Side-chain swaps in a minibinder against an IDEAL domain-containing protein

The target was an IDEAL domain-containing protein from Bacillaceae.

Target sequence: MLHSYFAVVHPSTLEARYFKNTKVNKLTLHEGDHLHITDQGFYKNGEGWFILTYINEITHVYMSFADIDSYIEKKLLMNAADIEMKASLWQKQIDQALSERNREWFTFVSRKLASLKLANW

Starting binder sequence: DEEEEEFIFKFLFSLFLGNPKLSKDKVKKRLKELIEFAKGNKPILDMIDDFLKQFKRLLRYIGSPEERKISEEQLKILKEFIEKQKKK

Predicted complex (target, then binder):
């Protein structure tokens, strides 16, 4: 069940709150950090819904839906299911590069696959 | 009310991100229950309306493709309900 998990795929500064009634904090995240979106949230008049999110299974913060959506659109976060799909596609390309003896393509795809495997959490 | 917000969030979340143990019939039943709870209740209608506006984009990135299709159908039903309530 990977649909509630996101990986940080680009070094990012994200906005979140440590507590419901506190100001927004900026958090620096790096490639391989991950977010787990939970089923717990709160509503704030004028601002909408916020969702409890775990960073690296340890730190819990509240993030707005709008911010999470923005980070995905900016390619800062990638859903875990999409990561698995891309990794599978690149694994096939590694196999094809080996079959065709394409050394440059093998090196390129291997680096991309290794970067995606950092999202294995 | 903090408990009310938590109940609404969990209820909406379960409708759209899926419980893999829920059949289509159970999802439809839960949607009817939410609609009855929300009838004539403006604070709840506003919470649902904002959820639908904000969560619609996230559905493209959250959940399996099958869960996304189910959620889109239920989203349409819930949107039509909210529009009816606004015309009252």
């Amino acid at each position: 069940m990977l649909h509630s998990y996101f990986a940080v795929v680009h070094p990012s500064t994200l906005e979140a709150r440590y507590f419901k009634n506190t100001k927004v904090n900026k958090l620096t995240l790096h490639e391989g950090d991950h977010l787990h979106i939970t089923d717990q949230g709160f509503y704030k008049n004028g601002e909408g819904w916020f969702i409890l999110t775990y960073i690296n299974e340890i730190t819990h913060v509240y993030m707005s839906f709008a911010d999470i959506d923005s980070y995905i659109e900016k390619k800062l976060l990638m859903n875990a299911a999409d990561i698995e799909m891309k990794a599978s596609l690149w694994q096939k390309q590694i196999d094809q590069a080996l079959s065709e003896r394409n050394r440059e393509w093998f090196t390129f795809v291997s680096r991309k696959l290794a970067s995606l495997k950092l999202a294995n959490w | 009310d903090e408990e009310e917000e938590e109940f609404i969030f969990k209820f909406l979340f379960s409708l759209f991100l899926g419980n893999p143990k829920l059949s289509k019939d159970k999802v439809k039943k839960r949607l009817k229950e939410l609609i009855e709870f929300a009838k004539g209740n403006k604070p709840i209608l506003d919470m649902i309306d904002d959820f639908l506006k904000q969560f619609k984009r996230l559905l493209r990135y959250i959940g399996s493709p099958e869960e996304r299709k189910i959620s889109e159908e239920q989203l349409k039903i819930l949107k039509e309900f909210i529009e009816k309530q606004k015309k009252k």

All structures and binding outcomes described here were predicted by computation, and none was measured in an experiment.

1. Swapping binder E to Q at position 5 and I to V at position 62 left the predicted likelihood of binding about the same. In helix 1, Q5 kept touching target Y43, hydrogen-bonded to its backbone and reached target W49. The smaller loop residue V62 still met target H3 and F6, while binder L58 lost target I68. The starting sequence remained the working design.

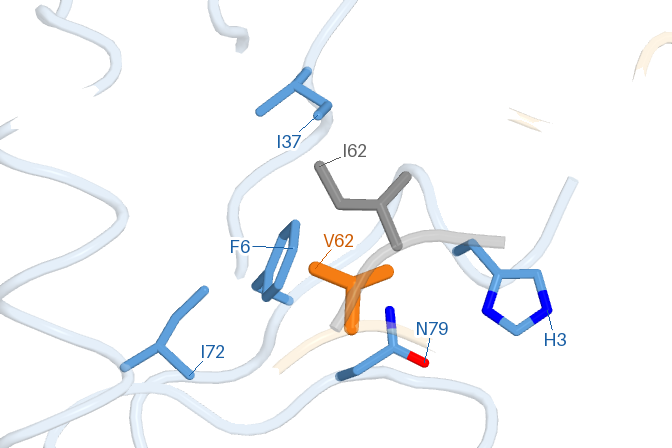
I to V at position 62 near target H3 and F6, with the old side chain gray, the new one orange and target residues blue. In every panel, a dashed line is a polar contact in that particular model; a bond that most other predictions lack is treated as absent in the text.

2. With L to M at position 58, in helix 3, the model found binding about as likely as before, and the swap was not kept. Methionine, similarly hydrophobic, preserved the contact with target I68. Its backbone gained a hydrogen bond to target D69, while binder I62 lost target H3.

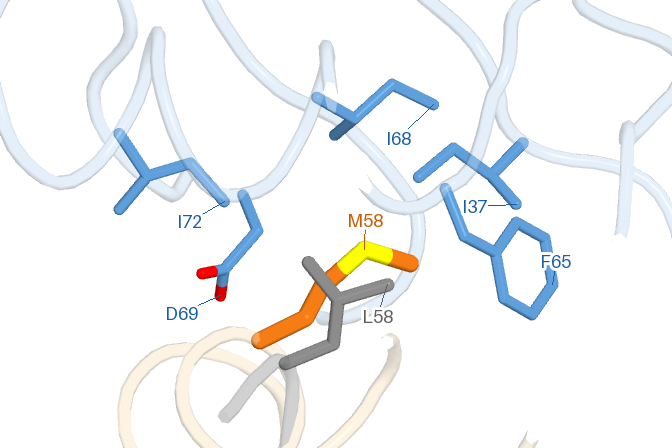
L to M at position 58, with target F65, I68 and D69.

3. A mutant combining F to M at position 13, M to A at position 47 and Q to I at position 54 was less likely to bind, by the model. In helix 1, residue 13 traded target T38, D39 and I51 for F65. In helix 3, A47 kept methionine's partners, but nonpolar I54 could not make glutamine's hydrogen bond to the target W49 backbone. No single swap could be blamed.

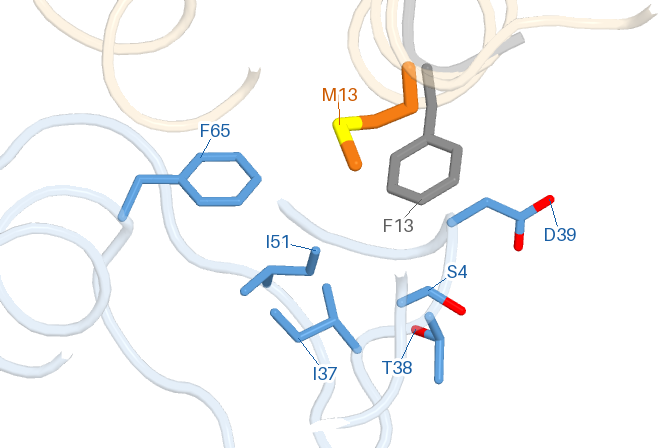
F to M at position 13, with target T38, D39, I51 and F65.

4. Changing Q to I at position 54, L to M at position 58 and L to I at position 59 lowered the modelled chance of binding. I54 gave up the bond to target W49 and added A66 and D69, M58 moved from target I68 to F65, D69 and I72, and residue 59 stayed without a stable partner. Binder F9 lost target F65 and binder F13 lost target I51, so reshaping helix 3 may have unsettled helix 1.

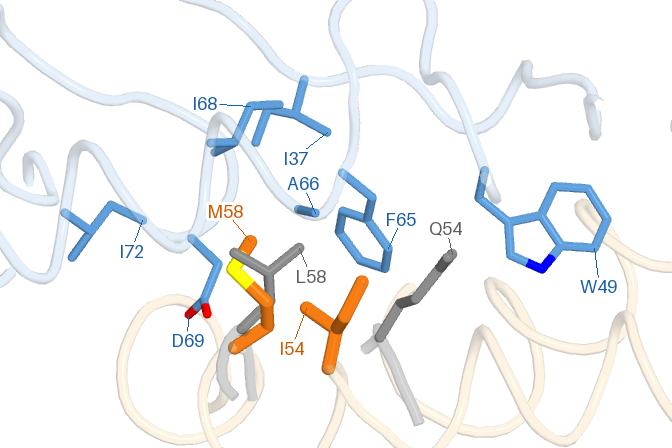
L to M at position 58 and Q to I at position 54, with target W49, F65 and D69.

5. The swap of L to F at position 58 made little difference to predicted binding and was set aside. The ring touched target I37 instead of I68. Binder Y61 settled against target N79 while binder I62 left target F6, possibly an even trade.

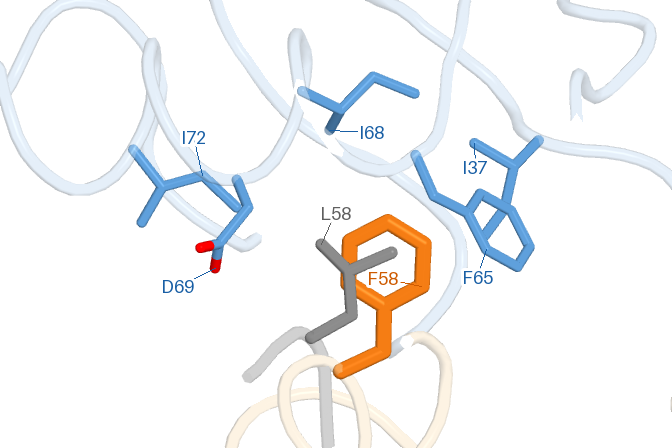
L to F at position 58, with target I37 and I68.

6. Swapping F to L at position 9 and F to M at position 13 made binding more likely in the model, and this mutant became the working design. L9 kept target D39, Q40, G41, W49 and I51 but released F65, which binder M13 picked up while keeping target D39 and leaving T38 and I51. Binder E5 gained target W49 and a hydrogen bond to the Y43 backbone. Together, the slimmer side chains may have let helix 1 seat better.

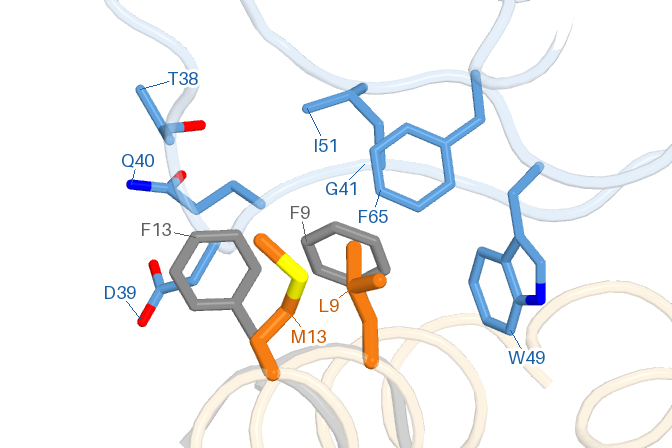
F to L at position 9 and F to M at position 13, with target D39, W49 and F65.

7. The mutant with E to M at position 5 and M to I at position 47 was far less likely to bind, by the model. M5 only grazed target Y43 and W49 and lacked glutamate's hydrogen bond, whereas I47 kept the existing contacts. Binder L9, Q54 and F55 lost target I51, E47 and F65, respectively. The missing polar anchor was a plausible cause, though branching at position 47 may also have mattered.

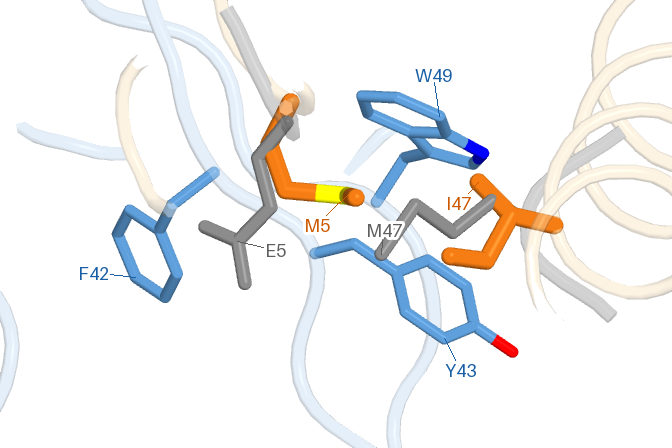
M to I at position 47 and E to M at position 5, with target F42, Y43 and W49.

8. With L to F at position 9, Q to L at position 54 and F to W at position 55, the predicted likelihood of binding fell sharply. F9 regained target F65, but the bulky W55 lost it and found no lasting partner. L54 could not hydrogen-bond to the backbone of target E47 and W49, and binder E5 lost its bond to target Y43. Any of these losses could have contributed.

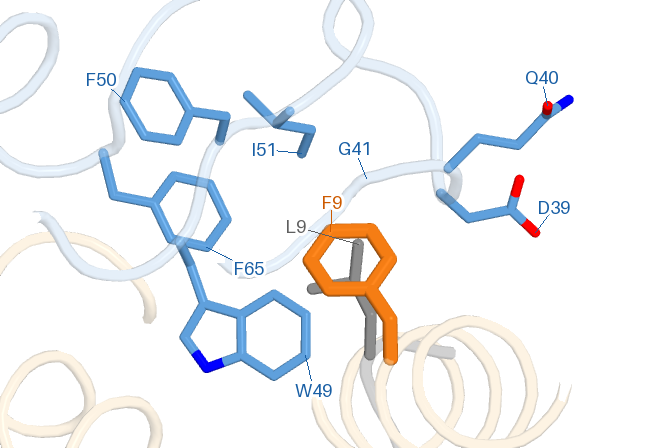
L to F at position 9, with target D39, W49, I51 and F65.

9. On its own, M to A at position 47 made modelled binding less likely. Alanine still touched target Y43 and W49, and its backbone still bonded to W49. However, binder E5 lost target W49 and its bond to Y43, and binder Q54 lost its bond to target E47, suggesting that methionine supported these neighbouring contacts in this working design.

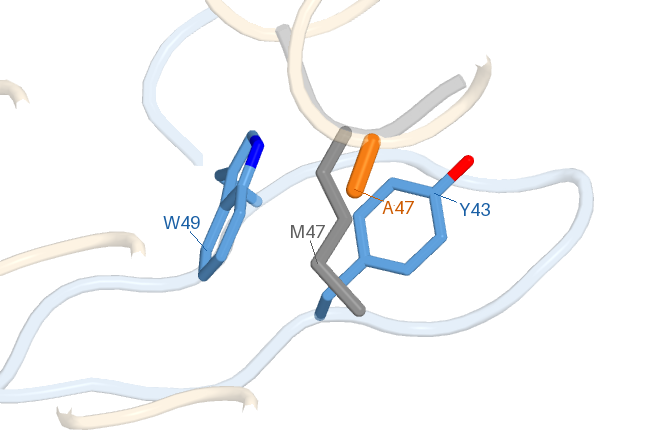
M to A at position 47, with target Y43 and W49.

10. A mutant carrying K to F at position 21, Q to I at position 54 and Y to R at position 61 was more likely to bind, by the model, and became the working design. In helix 3, R61 exchanged target I72 for E73 and formed a salt bridge with D69 and a hydrogen bond to its backbone, while binder R57 ceased to lie against those residues. I54 traded glutamine's hydrogen bonds for wider contact over target F65, A66 and D69. Loop residue 21 had no stable partner before or after. A positive charge plausibly suited this acidic patch, but its share of the gain was not isolated.

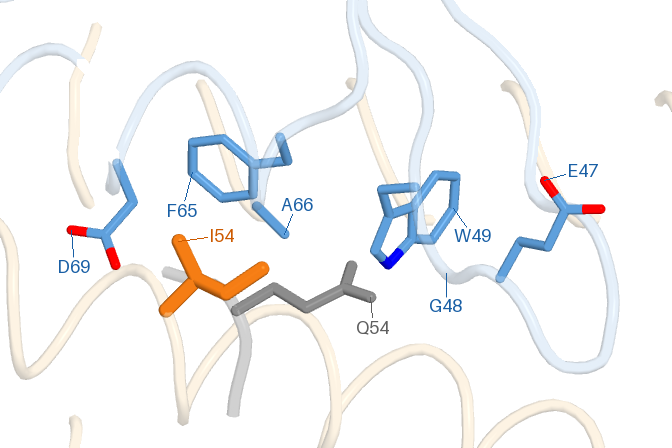
Q to I at position 54, with target E47, W49, F65, A66 and D69.

11. Changing L to F at position 17 raised the predicted chance of binding, and the swap joined the working design. In the loop after helix 1, leucine had only brushed target M1 and H3, whereas phenylalanine rested against target L2, S4, I37 and F65. Binder M13 gained target I37, binder L59 gained target L2, and the backbones of binder F16 and target L2 hydrogen-bonded, although binder L9 lost target I51. The ring appeared to fill a largely hydrophobic space beside the target's N-terminus.

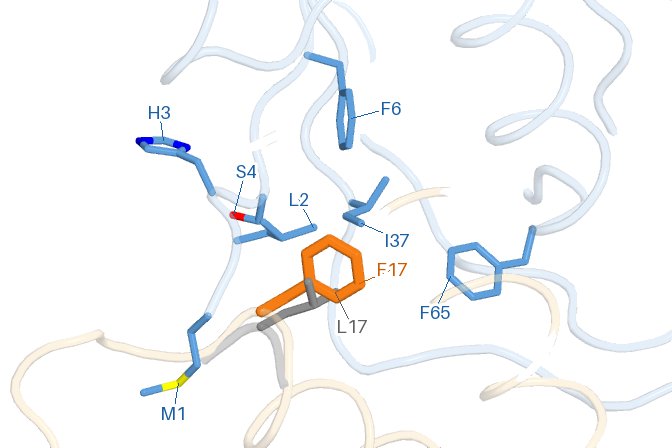
L to F at position 17, with target L2, S4, I37 and F65.

12. With E to Q at position 5 and F to Y at position 17, the model judged binding less likely. Q5 reproduced glutamate's contacts, but Y17 met only target L2 and H3. Binder M13 lost target I37, though it and binder L9 gained target I51. Tyrosine's hydroxyl, costly to bury without a partner, may have displaced the ring.

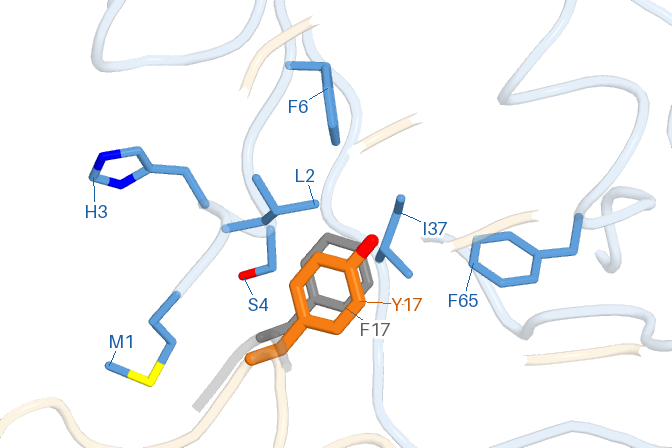
F to Y at position 17, with target L2, H3, I37 and F65.

13. Pairing F to Y at position 17 with M to A at position 47 gave a mutant much less likely to bind in the model. Y17 touched only target H3, while A47 retained methionine's contacts. Binder M13 again lost target I37, and binder S71, as in mutant 12, lost its hydrogen bond to the target M1 backbone.

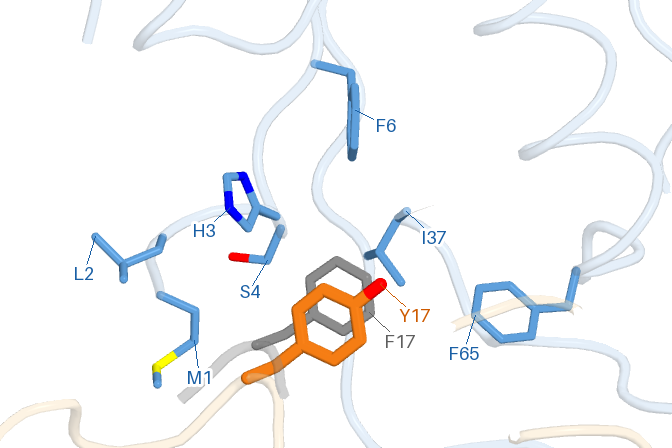
F to Y at position 17, with target M1, L2, H3 and I37.

14. Made alone in this working design, M to A at position 47 left predicted binding essentially unchanged and was not kept. Contacts with target Y43 and W49 persisted and, unlike in mutant 9, nothing was lost elsewhere. This pointed to tyrosine, alone or acting with alanine, as the liability in mutant 13.

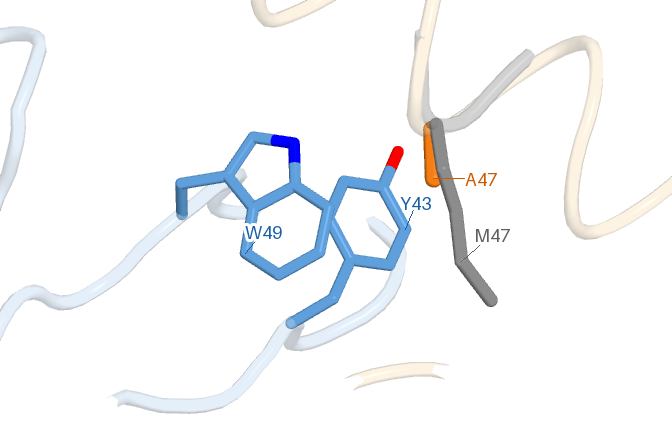
M to A at position 47, beside target Y43 and W49.

15. Swapping F to Y at position 17, G to K at position 63 and S to L at position 71 reduced the computed likelihood of binding. Y17 met target L2, H3 and S4 but again missed I37 and F65. Loop residue K63 replaced a backbone hydrogen bond to target D82 with a salt bridge and touched target M85. In helix 4, L71 lost serine's bond to target M1 and scarcely reached L2. The result fitted a tyrosine penalty without isolating it.

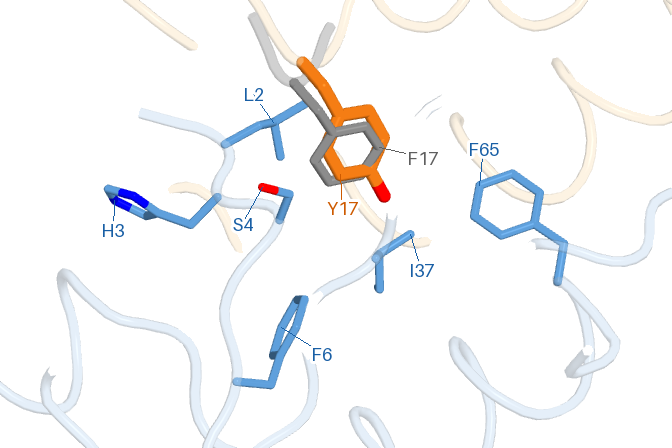
F to Y at position 17, with target L2, H3, S4, I37 and F65.

16. The mutant with M to A at position 47, L to M at position 58 and E to D at position 67 was about as likely to bind as the working design, by the model, and was not adopted. A47 kept its partners, and M58 matched leucine against target F65, D69 and I72. In helix 4, the shorter D67 no longer leaned on target M1, but their backbones stayed bonded.

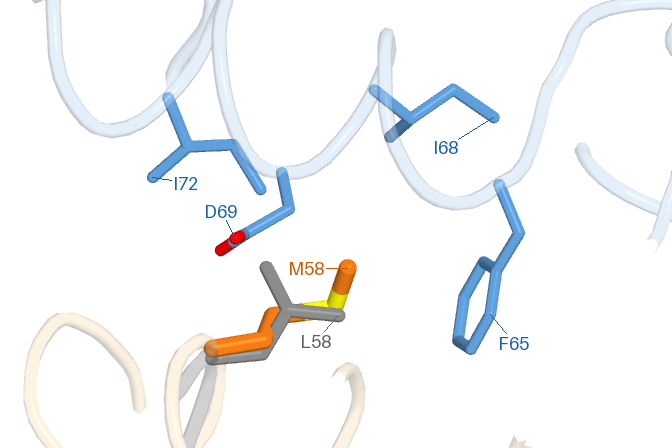
L to M at position 58, with target F65, D69 and I72.

17. Changing I to V at position 54 and E to D at position 67 had little effect on modelled binding, so the working design stood. V54 held target F65 and A66 but not D69, and D67 touched target M1 without the backbone hydrogen bond. Neither lost contact seemed essential.

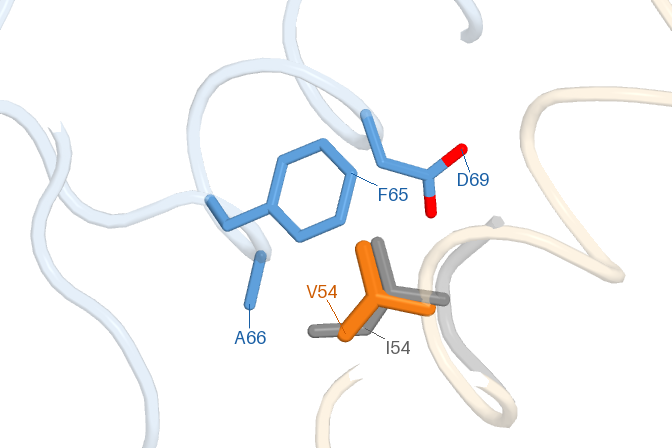
I to V at position 54, with target F65, A66 and D69.

The best design overall was mutant 11, which the model found far more likely to bind than the starting binder, with a confidently predicted interface. It carried L9, M13, F17, F21, I54 and R61.

Final binder sequence: DEEEEEFILKFLMSLFFGNPFLSKDKVKKRLKELIEFAKGNKPILDMIDDFLKIFKRLLRRIGSPEERKISEEQLKILKEFIEKQKKK

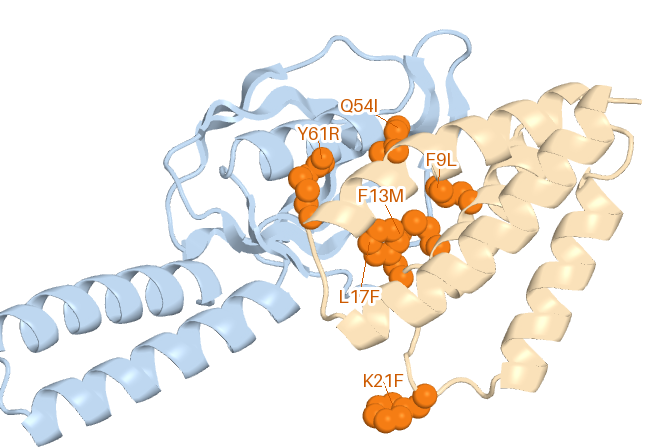
The final complex, with the target pale blue, the binder pale orange and side chains that differ from the start as orange spheres.

The predictions favored a binder that covered target L2, I37, W49 and F65 with hydrophobic side chains. On the binder, this meant phenylalanine at position 17, the only gain traced to a single swap, and leucine with methionine at positions 9 and 13 rather than paired phenylalanines. Binder I8, F51, F55 and L59 added to this surface, with isoleucine or valine at 54 and leucine or methionine at 58. Alanine could replace methionine at 47 only in the final background.

Around that core, the favored design placed polar binder residues: E5 and D50 at target Y43, R57 and R61 at target D69, and S71 at target M1. The predictions disfavored every mutant with tyrosine at position 17, as well as the combinations that put methionine at 5, tryptophan at 55 or leucine at 71, although none of these swaps was tried alone.